The surface this antibody Fv covers on the ribonuclease P protein component of Stomatobaculum is a set of strands bordered by helices and loops. It mixes aromatic and aliphatic side chains with charged ones, most of them basic.

Target sequence: MRRFPSIKDNCEFRQIYESGGTRADRNLVLYLCFRPAGDSRIGISASKKIGNSVVRHRVTRVLREIFRLHRHAFTSPCDLIFVVRKDGAKQDYRTLEASFLKLCRAQGILEEARC

Starting Fv: VH: EVQLVQSGAEVKKPGESLKISCKGSGYNILDASIGWVRQMPGKGLEWMGMIYPSSSKTYYSEKFKVQVTISADKSISTAYLQWSSLKASDTAMYYCARSHYRLSGALDYWGQGTLVTVSS VL: DIVMTQTPLSLSVTPGQPASISCRSSQSDPDGFIAFFLHWYLQKPGQSPQLLIYELSSRASGVPDRFSGSGSGTDFTLKISRVEAEDVGVYYCMQTVERPYTFGQGTKVEIK

Co-folded model of the target and the binder:
Amino acid sequence: MRRFPSIKDNCEFRQIYESGGTRADRNLVLYLCFRPAGDSRIGISASKKIGNSVVRHRVTRVLREIFRLHRHAFTSPCDLIFVVRKDGAKQDYRTLEASFLKLCRAQGILEEARC
Amino acid sequence: EVQLVQSGAEVKKPGESLKISCKGSGYNILDASIGWVRQMPGKGLEWMGMIYPSSSKTYYSEKFKVQVTISADKSISTAYLQWSSLKASDTAMYYCARSHYRLSGALDYWGQGTLVTVSS
Amino acid sequence: DIVMTQTPLSLSVTPGQPASISCRSSQSDPDGFIAFFLHWYLQKPGQSPQLLIYELSSRASGVPDRFSGSGSGTDFTLKISRVEAEDVGVYYCMQTVERPYTFGQGTKVEIK
Repeated sequence: MRRFPSIKDNCEFRQIYESGGTRADRNLVLYLCFRPAGDSRIGISASKKIGNSVVRHRVTRVLREIFRLHRHAFTSPCDLIFVVRKDGAKQDYRTLEASFLKLCRAQGILEEARC
Repeated sequence: EVQLVQSGAEVKKPGESLKISCKGSGYNILDASIGWVRQMPGKGLEWMGMIYPSSSKTYYSEKFKVQVTISADKSISTAYLQWSSLKASDTAMYYCARSHYRLSGALDYWGQGTLVTVSS
Repeated sequence: DIVMTQTPLSLSVTPGQPASISCRSSQSDPDGFIAFFLHWYLQKPGQSPQLLIYELSSRASGVPDRFSGSGSGTDFTLKISRVEAEDVGVYYCMQTVERPYTFGQGTKVEIK
């Protein structure tokens, strides 16, 4: 049972890919569109080239958990698609969280972290 | 398996209109975009613009924004590049090419090109 | 618009020798984003361009392993470890980090 909205179908994924701002690091690519209102939503693209189904399922769960923990800190409602790169599929939770937050800050939806 | 087939070469006079086509096959046209690239004789590649057939959303290079119209008919998997009034300087080879978000926008399949010659 | 500048514009190579082509972005990139949207194409004489390398270093299907891409920041390189006669043509880098997408000027590779 899901506790937060997710991007569910190919039509919605296409719209975000077509219009979204992009940022990337070695682990992830982030596509982001701002929403006029409502909850932020996450979609995750983990192709077969990054690993088998166990690897893909694991990285997807990790990214959804990171979203769950941080989505209320977003300064604007947005649709996010994370495309998992091969290097990203191998990373632990902490490393993926750092990438997630870095890319979100680069897109202007998170305030700067306190030191 | 993925193919982009363009309409044939054109010989035109200045002031005439023209619409050239690019038909895609072997993939779902709604999952990708089509870009148009110009190559003037003996010159390099110039990105003209692109279209997402699913939404008809278009993007243009500023140089070409007023010069051409990019359109698509998703029901027949075809993109178009069109001039309302050709100039001699429009003489070039025109390529269509597919891009896909999974390749970060790289142009992975290209049409064979359409040579457009505009001379009086 | 991001300007992509290639050097050299022309390169004459003895068969079996390596070749190296540089591509530089006009846009500052302190976070290293451009590398993930940098692609290379080859246009052989009389042919349409073909994708060689996408996302900096990933070879397209059917591309021999003598082709490799690398780089960081604003400076990128395509290398051919041993040039063969079939490698003759014009090589282009391209960025897709933002629209409008832009190509480099091209580098003509010839066999001497």

Every structure and binding outcome described here is a computational prediction, not a measurement. Residues are numbered sequentially along each chain, without an antibody numbering scheme. Each design is made from the best one so far, called the parent, and compared with it.

## Design 1: heavy-chain Y59T

Heavy-chain Y59T gives a predicted loss. The mutation replaces an aromatic ring in CDR-H2 with a short, branched side chain. Neither the starting Fv nor this variant can be placed reliably on the target, so no contact explains the result.

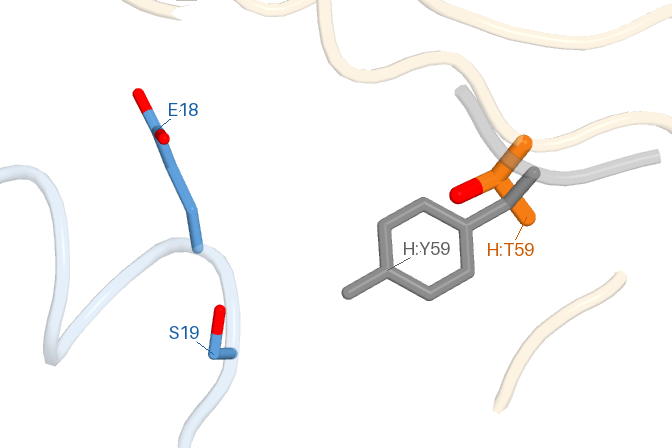
Heavy-chain Y59T near target Glu18 and Ser19, with the old side chain in gray, the new one in orange and target residues in blue. Dashes in these pictures mark polar contacts in a single prediction; the text goes by what most predictions agree on, which may be fewer bonds.

## Design 2: light-chain F33R

With light-chain F33R, predicted binding is reduced. A hydrophobic ring in CDR-L1 becomes a flexible cation. That may suit a basic target poorly, but the binding geometry is too uncertain to tell.

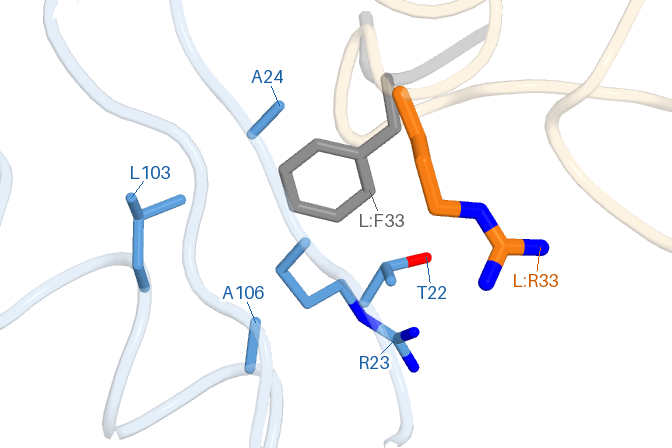
Light-chain F33R with target Thr22, Arg23, Ala24, Leu103 and Ala106.

## Design 3: heavy-chain Y52K and S55N

The design combining heavy-chain Y52K and S55N is inferior by the score. CDR-H2 trades a ring for a positive charge and a small hydroxyl for an amide. There is no dependable pose, and the effects of the mutations cannot be separated.

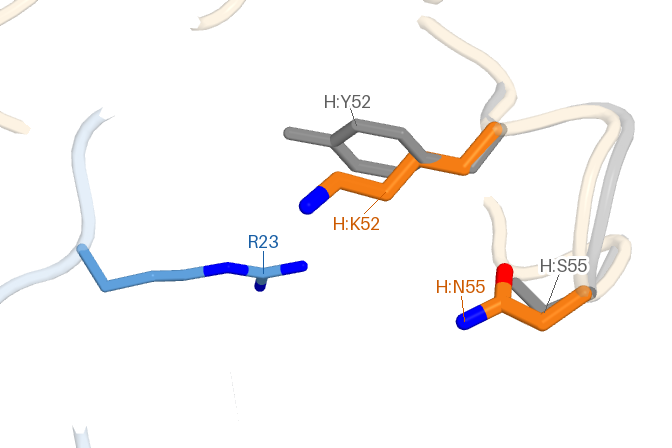
Heavy-chain Y52K and S55N with target Arg23, the old binder overlaid on the new pose.

## Design 4: heavy-chain Y52N and light-chain F37L

Heavy-chain Y52N with light-chain F37L leaves predicted binding essentially unchanged. CDR-H2 and CDR-L1 each lose an aromatic ring. Because the Fv has no settled placement, this says little about what those rings do in a formed interface. Neither mutation is kept.

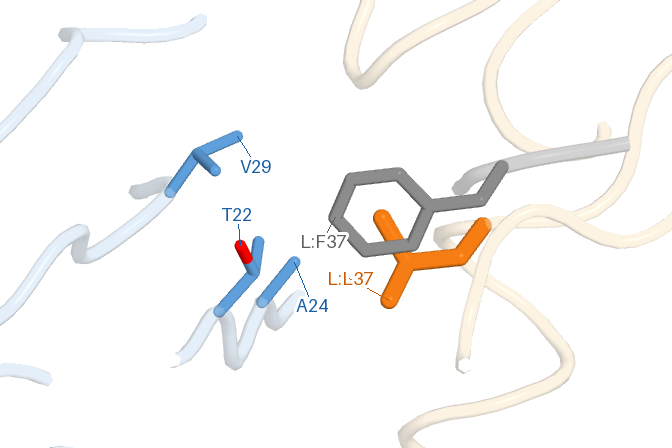
Light-chain F37L with target Thr22, Ala24 and Val29.

## Design 5: heavy-chain S104L and light-chain F36K

Pairing heavy-chain S104L with light-chain F36K is expected to make a weaker binder. CDR-H3 gains a hydrophobic side chain while CDR-L1 exchanges one for a positive charge. The contacts remain uncertain, and either mutation could be responsible.

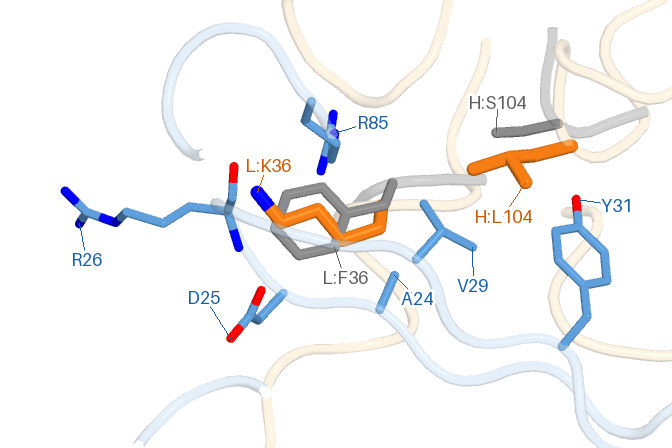
Light-chain F36K and heavy-chain S104L with target Ala24, Asp25, Arg26, Val29, Tyr31 and Arg85.

## Design 6: heavy-chain D31K

Heavy-chain D31K brings a predicted loss. Turning a negative charge in CDR-H1 positive could be unfavorable near a basic protein, though no trustworthy pose supports that inference. The starting Fv is still the parent.

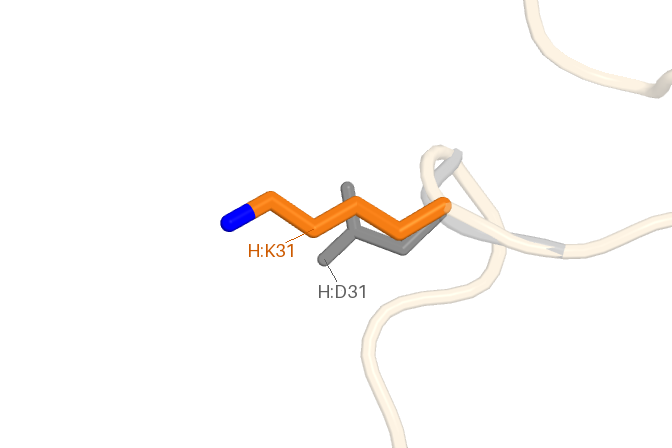
Heavy-chain D31K, the old binder overlaid on the new pose, with no target residue near enough to draw.

## Design 7: light-chain I34R

Light-chain I34R is superior by the score and becomes the parent. The Fv can now be placed on the target, with the new CDR-L1 arginine close to target Arg23. Like charges should repel, so this contact does not account for the gain.

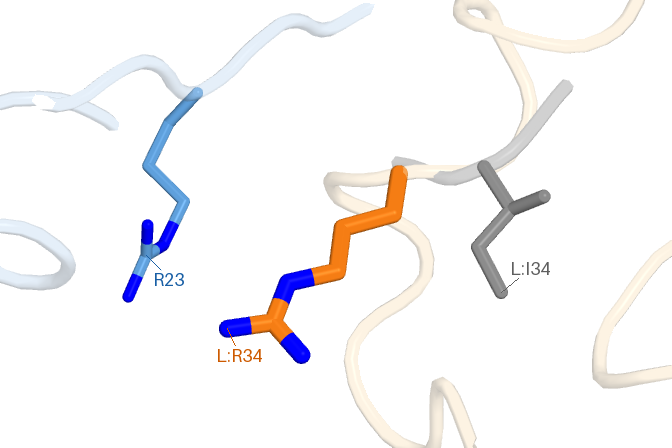
Light-chain I34R beside target Arg23.

## Design 8: heavy-chain G105W

Heavy-chain G105W produces a large predicted gain and is carried forward. Glycine at this CDR-H3 position has no consistent contact with the target. Tryptophan lies against target Tyr17 and Tyr31 and hydrogen-bonds to the latter. Its broad ring probably fills space that glycine leaves empty, and replacing glycine may also stiffen the loop.

The surrounding interface adjusts. Heavy-chain Tyr101 gains packing against target Phe13 and a hydrogen bond to target Ser45, while the backbone of heavy-chain Asp31 bonds to target Tyr17. Hydrogen bonds from heavy-chain Lys57 to target Ser19 and from heavy-chain Tyr59 to the target Glu18 backbone are lost.

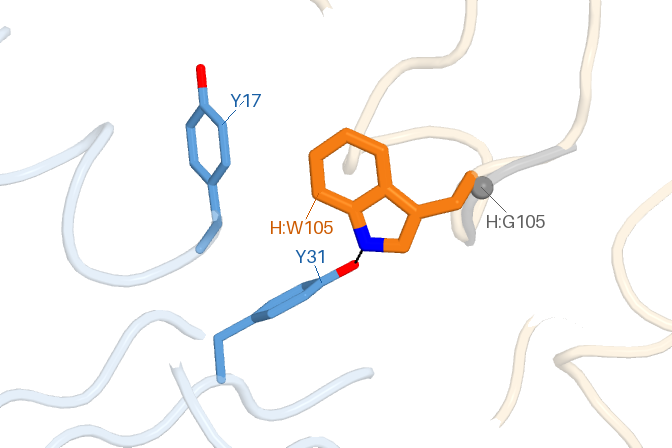
Heavy-chain G105W with target Tyr17 and Tyr31.

## Design 9: heavy-chain Y101S

After heavy-chain Y101S, predicted binding is sharply reduced. In the parent, this CDR-H3 tyrosine nestles among target Phe13, Tyr17, Tyr31, Ser45 and Val83. It hydrogen-bonds to Ser45 and, through its backbone, to Tyr31. Serine retains a hydroxyl but lacks the ring's bulk and reach, and the pose becomes unreliable. The tyrosine appears to be an anchor, and it stays.

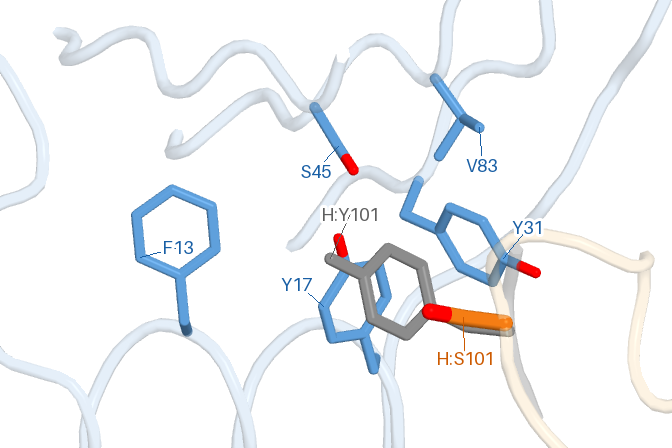
Heavy-chain Y101S with target Phe13, Tyr17, Tyr31, Ser45 and Val83.

## Design 10: heavy-chain S55D

The heavy-chain S55D variant is expected to be a much weaker binder. The parent's CDR-H2 serine hydrogen-bonds to target Glu18, whereas the variant has no well-defined placement. Aspartate would put a negative charge beside that glutamate and remove a hydrogen-bond donor, which plausibly explains the loss.

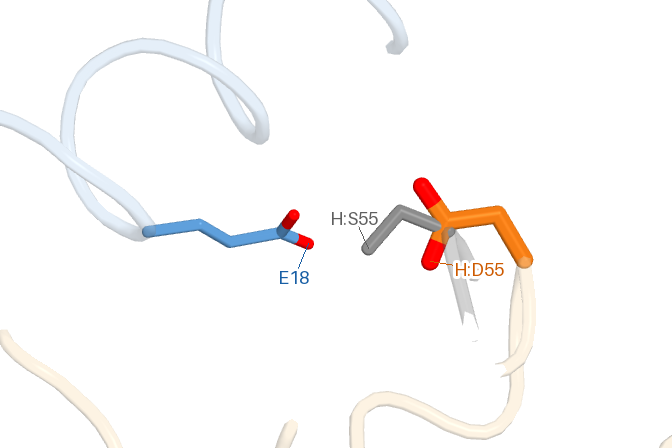
Heavy-chain S55D with target Glu18, the variant overlaid on the parent's pose.

## Design 11: light-chain F36Y and S58D

With light-chain F36Y and S58D, predicted binding is improved, and both enter the parent. In CDR-L1, tyrosine covers target Ala24, Asp25, Arg26 and Arg85 just as phenylalanine does. In CDR-L2, a serine that only grazes target Arg85 becomes an aspartate that forms a salt bridge with it. The salt bridge is the likelier cause, although this design alone cannot establish that.

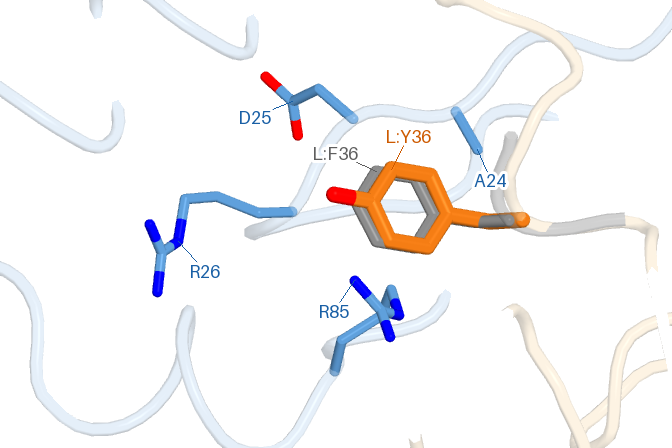
Light-chain F36Y with target Ala24, Asp25, Arg26 and Arg85.

## Design 12: light-chain Y36F

The reversion light-chain Y36F is about level with the parent by the score. Either ring rests on the same target residues, so the hydroxyl seems dispensable. Since light-chain Asp58 is still present, the comparison points to S58D as the source of the previous gain. The parent keeps light-chain Tyr36.

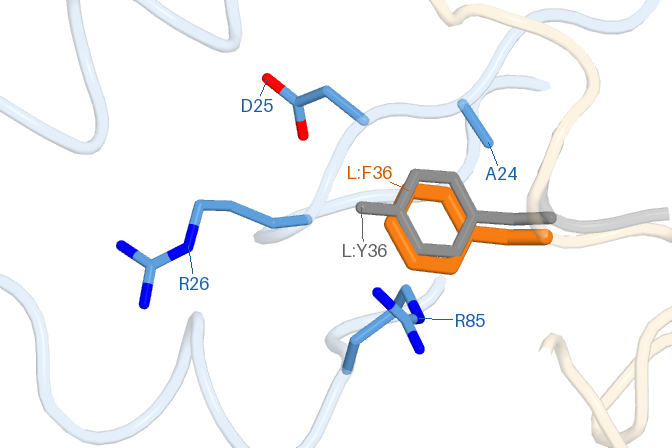
Light-chain Y36F with target Ala24, Asp25, Arg26 and Arg85.

## Design 13: heavy-chain K57N

Heavy-chain K57N yields no clear predicted gain or loss. The CDR-H2 lysine merely brushes target Glu18 and Ser19, while asparagine hydrogen-bonds to Glu18. Elsewhere, the light-chain Glu55 backbone gains a hydrogen bond to target Arg85, and light-chain Tyr54 loses its bond to target Lys49. These changes may offset each other, and lysine is retained.

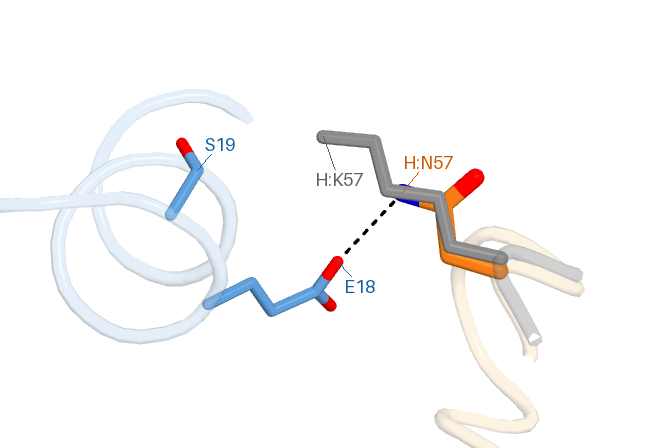
Heavy-chain K57N with target Glu18 and Ser19.

## Design 14: heavy-chain S104L and light-chain R34Y

The design carrying heavy-chain S104L and light-chain R34Y is expected to be a stronger binder and becomes the parent. In CDR-H3, serine scarcely reaches target Val29 and Tyr31, whereas leucine makes hydrophobic contact with Val29. In CDR-L1, tyrosine removes the like-charge pairing with target Arg23 and packs against that residue instead. Backbone hydrogen bonding between light-chain Phe33 and target Ala24 is lost.

Both mutations make chemical sense, but neither is tested alone. S104L also appears in the inferior design 5, with a different partner mutation and parent, which shows why a paired result cannot settle the value of either member.

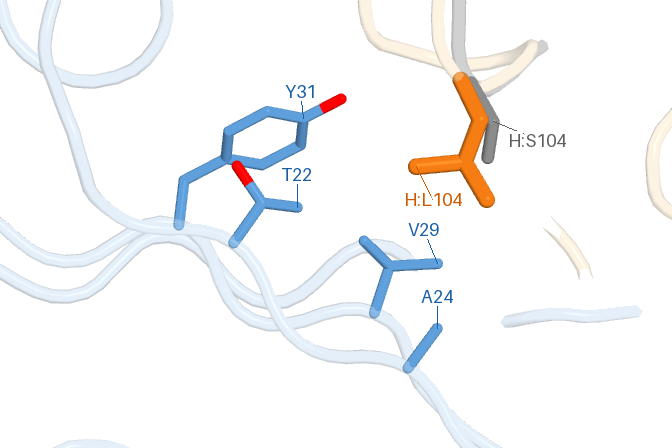
Heavy-chain S104L with target Thr22, Ala24, Val29 and Tyr31.

## Design 15: heavy-chain L30Q and light-chain E55W

Heavy-chain L30Q with light-chain E55W causes a large predicted loss. In CDR-H1, glutamine preserves the backbone hydrogen bond to target Arg14 but loses leucine's packing against it. In CDR-L2, tryptophan contacts target Val29, Val83 and Arg85 at the expense of glutamate's salt bridge to Arg85. Light-chain Arg99 also loses its hydrogen bond to the target Glu18 backbone. The added bulk apparently fails to repay these losses, though each mutation's share is unknown.

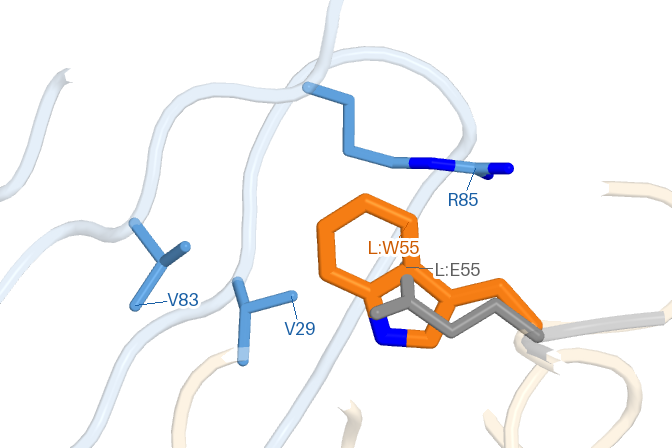
Light-chain E55W with target Val29, Val83 and Arg85.

## Design 16: heavy-chain R102D

With heavy-chain R102D, predicted binding is about the same. The CDR-H3 arginine hydrogen-bonds to target Ser45 and rests against target Ser47. Aspartate instead hydrogen-bonds to Ser47 and engages target Lys49 through a salt bridge and its own backbone.

Meanwhile, heavy-chain Tyr101 loses its packing with target Phe13 and its bond to target Ser45, and the heavy-chain Asp31 backbone releases target Tyr17. The local benefit seems to be cancelled by these costs, and the parent is retained.

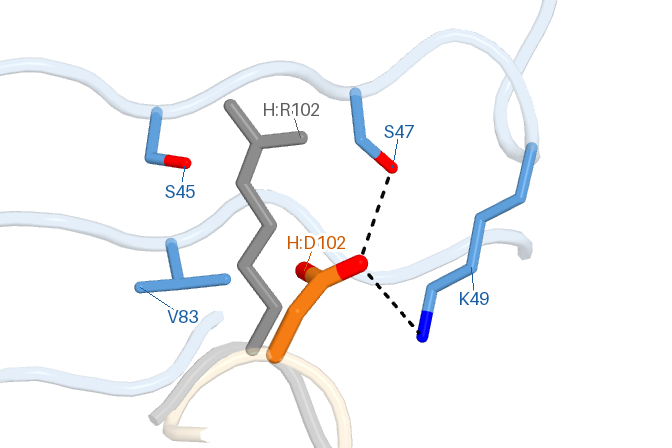
Heavy-chain R102D with target Ser45, Ser47, Lys49 and Val83.

## What the target wants from a binder

Design 14 is the best of the series, far superior to the start by the score and with a confidently predicted interface. It differs from the start by heavy-chain S104L and G105W and light-chain I34Y, F36Y and S58D.

Final Fv: VH: EVQLVQSGAEVKKPGESLKISCKGSGYNILDASIGWVRQMPGKGLEWMGMIYPSSSKTYYSEKFKVQVTISADKSISTAYLQWSSLKASDTAMYYCARSHYRLLWALDYWGQGTLVTVSS VL: DIVMTQTPLSLSVTPGQPASISCRSSQSDPDGFYAYFLHWYLQKPGQSPQLLIYELSDRASGVPDRFSGSGSGTDFTLKISRVEAEDVGVYYCMQTVERPYTFGQGTKVEIK

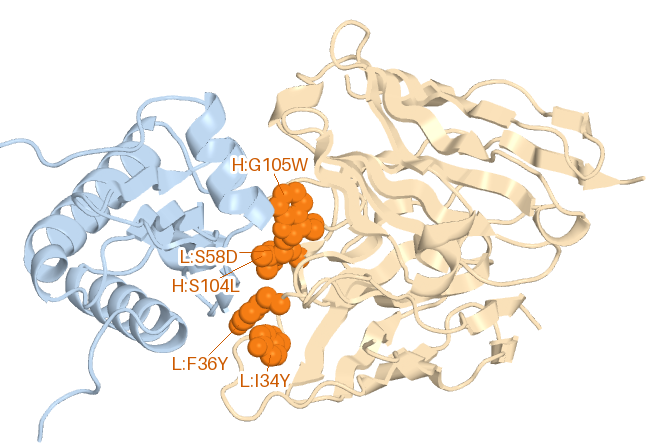
The whole final complex, with the target in pale blue, the binder in pale orange and side chains that differ from the start as orange spheres.

The predictions favor an aromatic core in CDR-H3, with heavy-chain Tyr101 and Trp105 against target Tyr17 and Tyr31. Around it, they favor complementary polar groups: a small hydrogen-bond donor at heavy-chain 55 for target Glu18, and acidic side chains at light-chain 58 and probably 55 for target Arg85. In the final model, heavy-chain Leu30 packs against target Arg14 while heavy-chain Asp31 forms a salt bridge with it.

Further packing comes from heavy-chain Leu104 and light-chain Tyr34, which are favored as a pair, and from light-chain Phe33, which reaches target Arg23 and the helix bearing Leu103. Light-chain 36 accepts phenylalanine or tyrosine, and heavy-chain 57 and 102 tolerate the alternatives tried.

The predictions argue most clearly against shrinking heavy-chain Tyr101 or placing an acid at heavy-chain 55. With less structural certainty, they also disfavor positive charges at heavy-chain 31 and light-chain 33, threonine at heavy-chain 59, and the combined replacement of heavy-chain Leu30 and light-chain Glu55.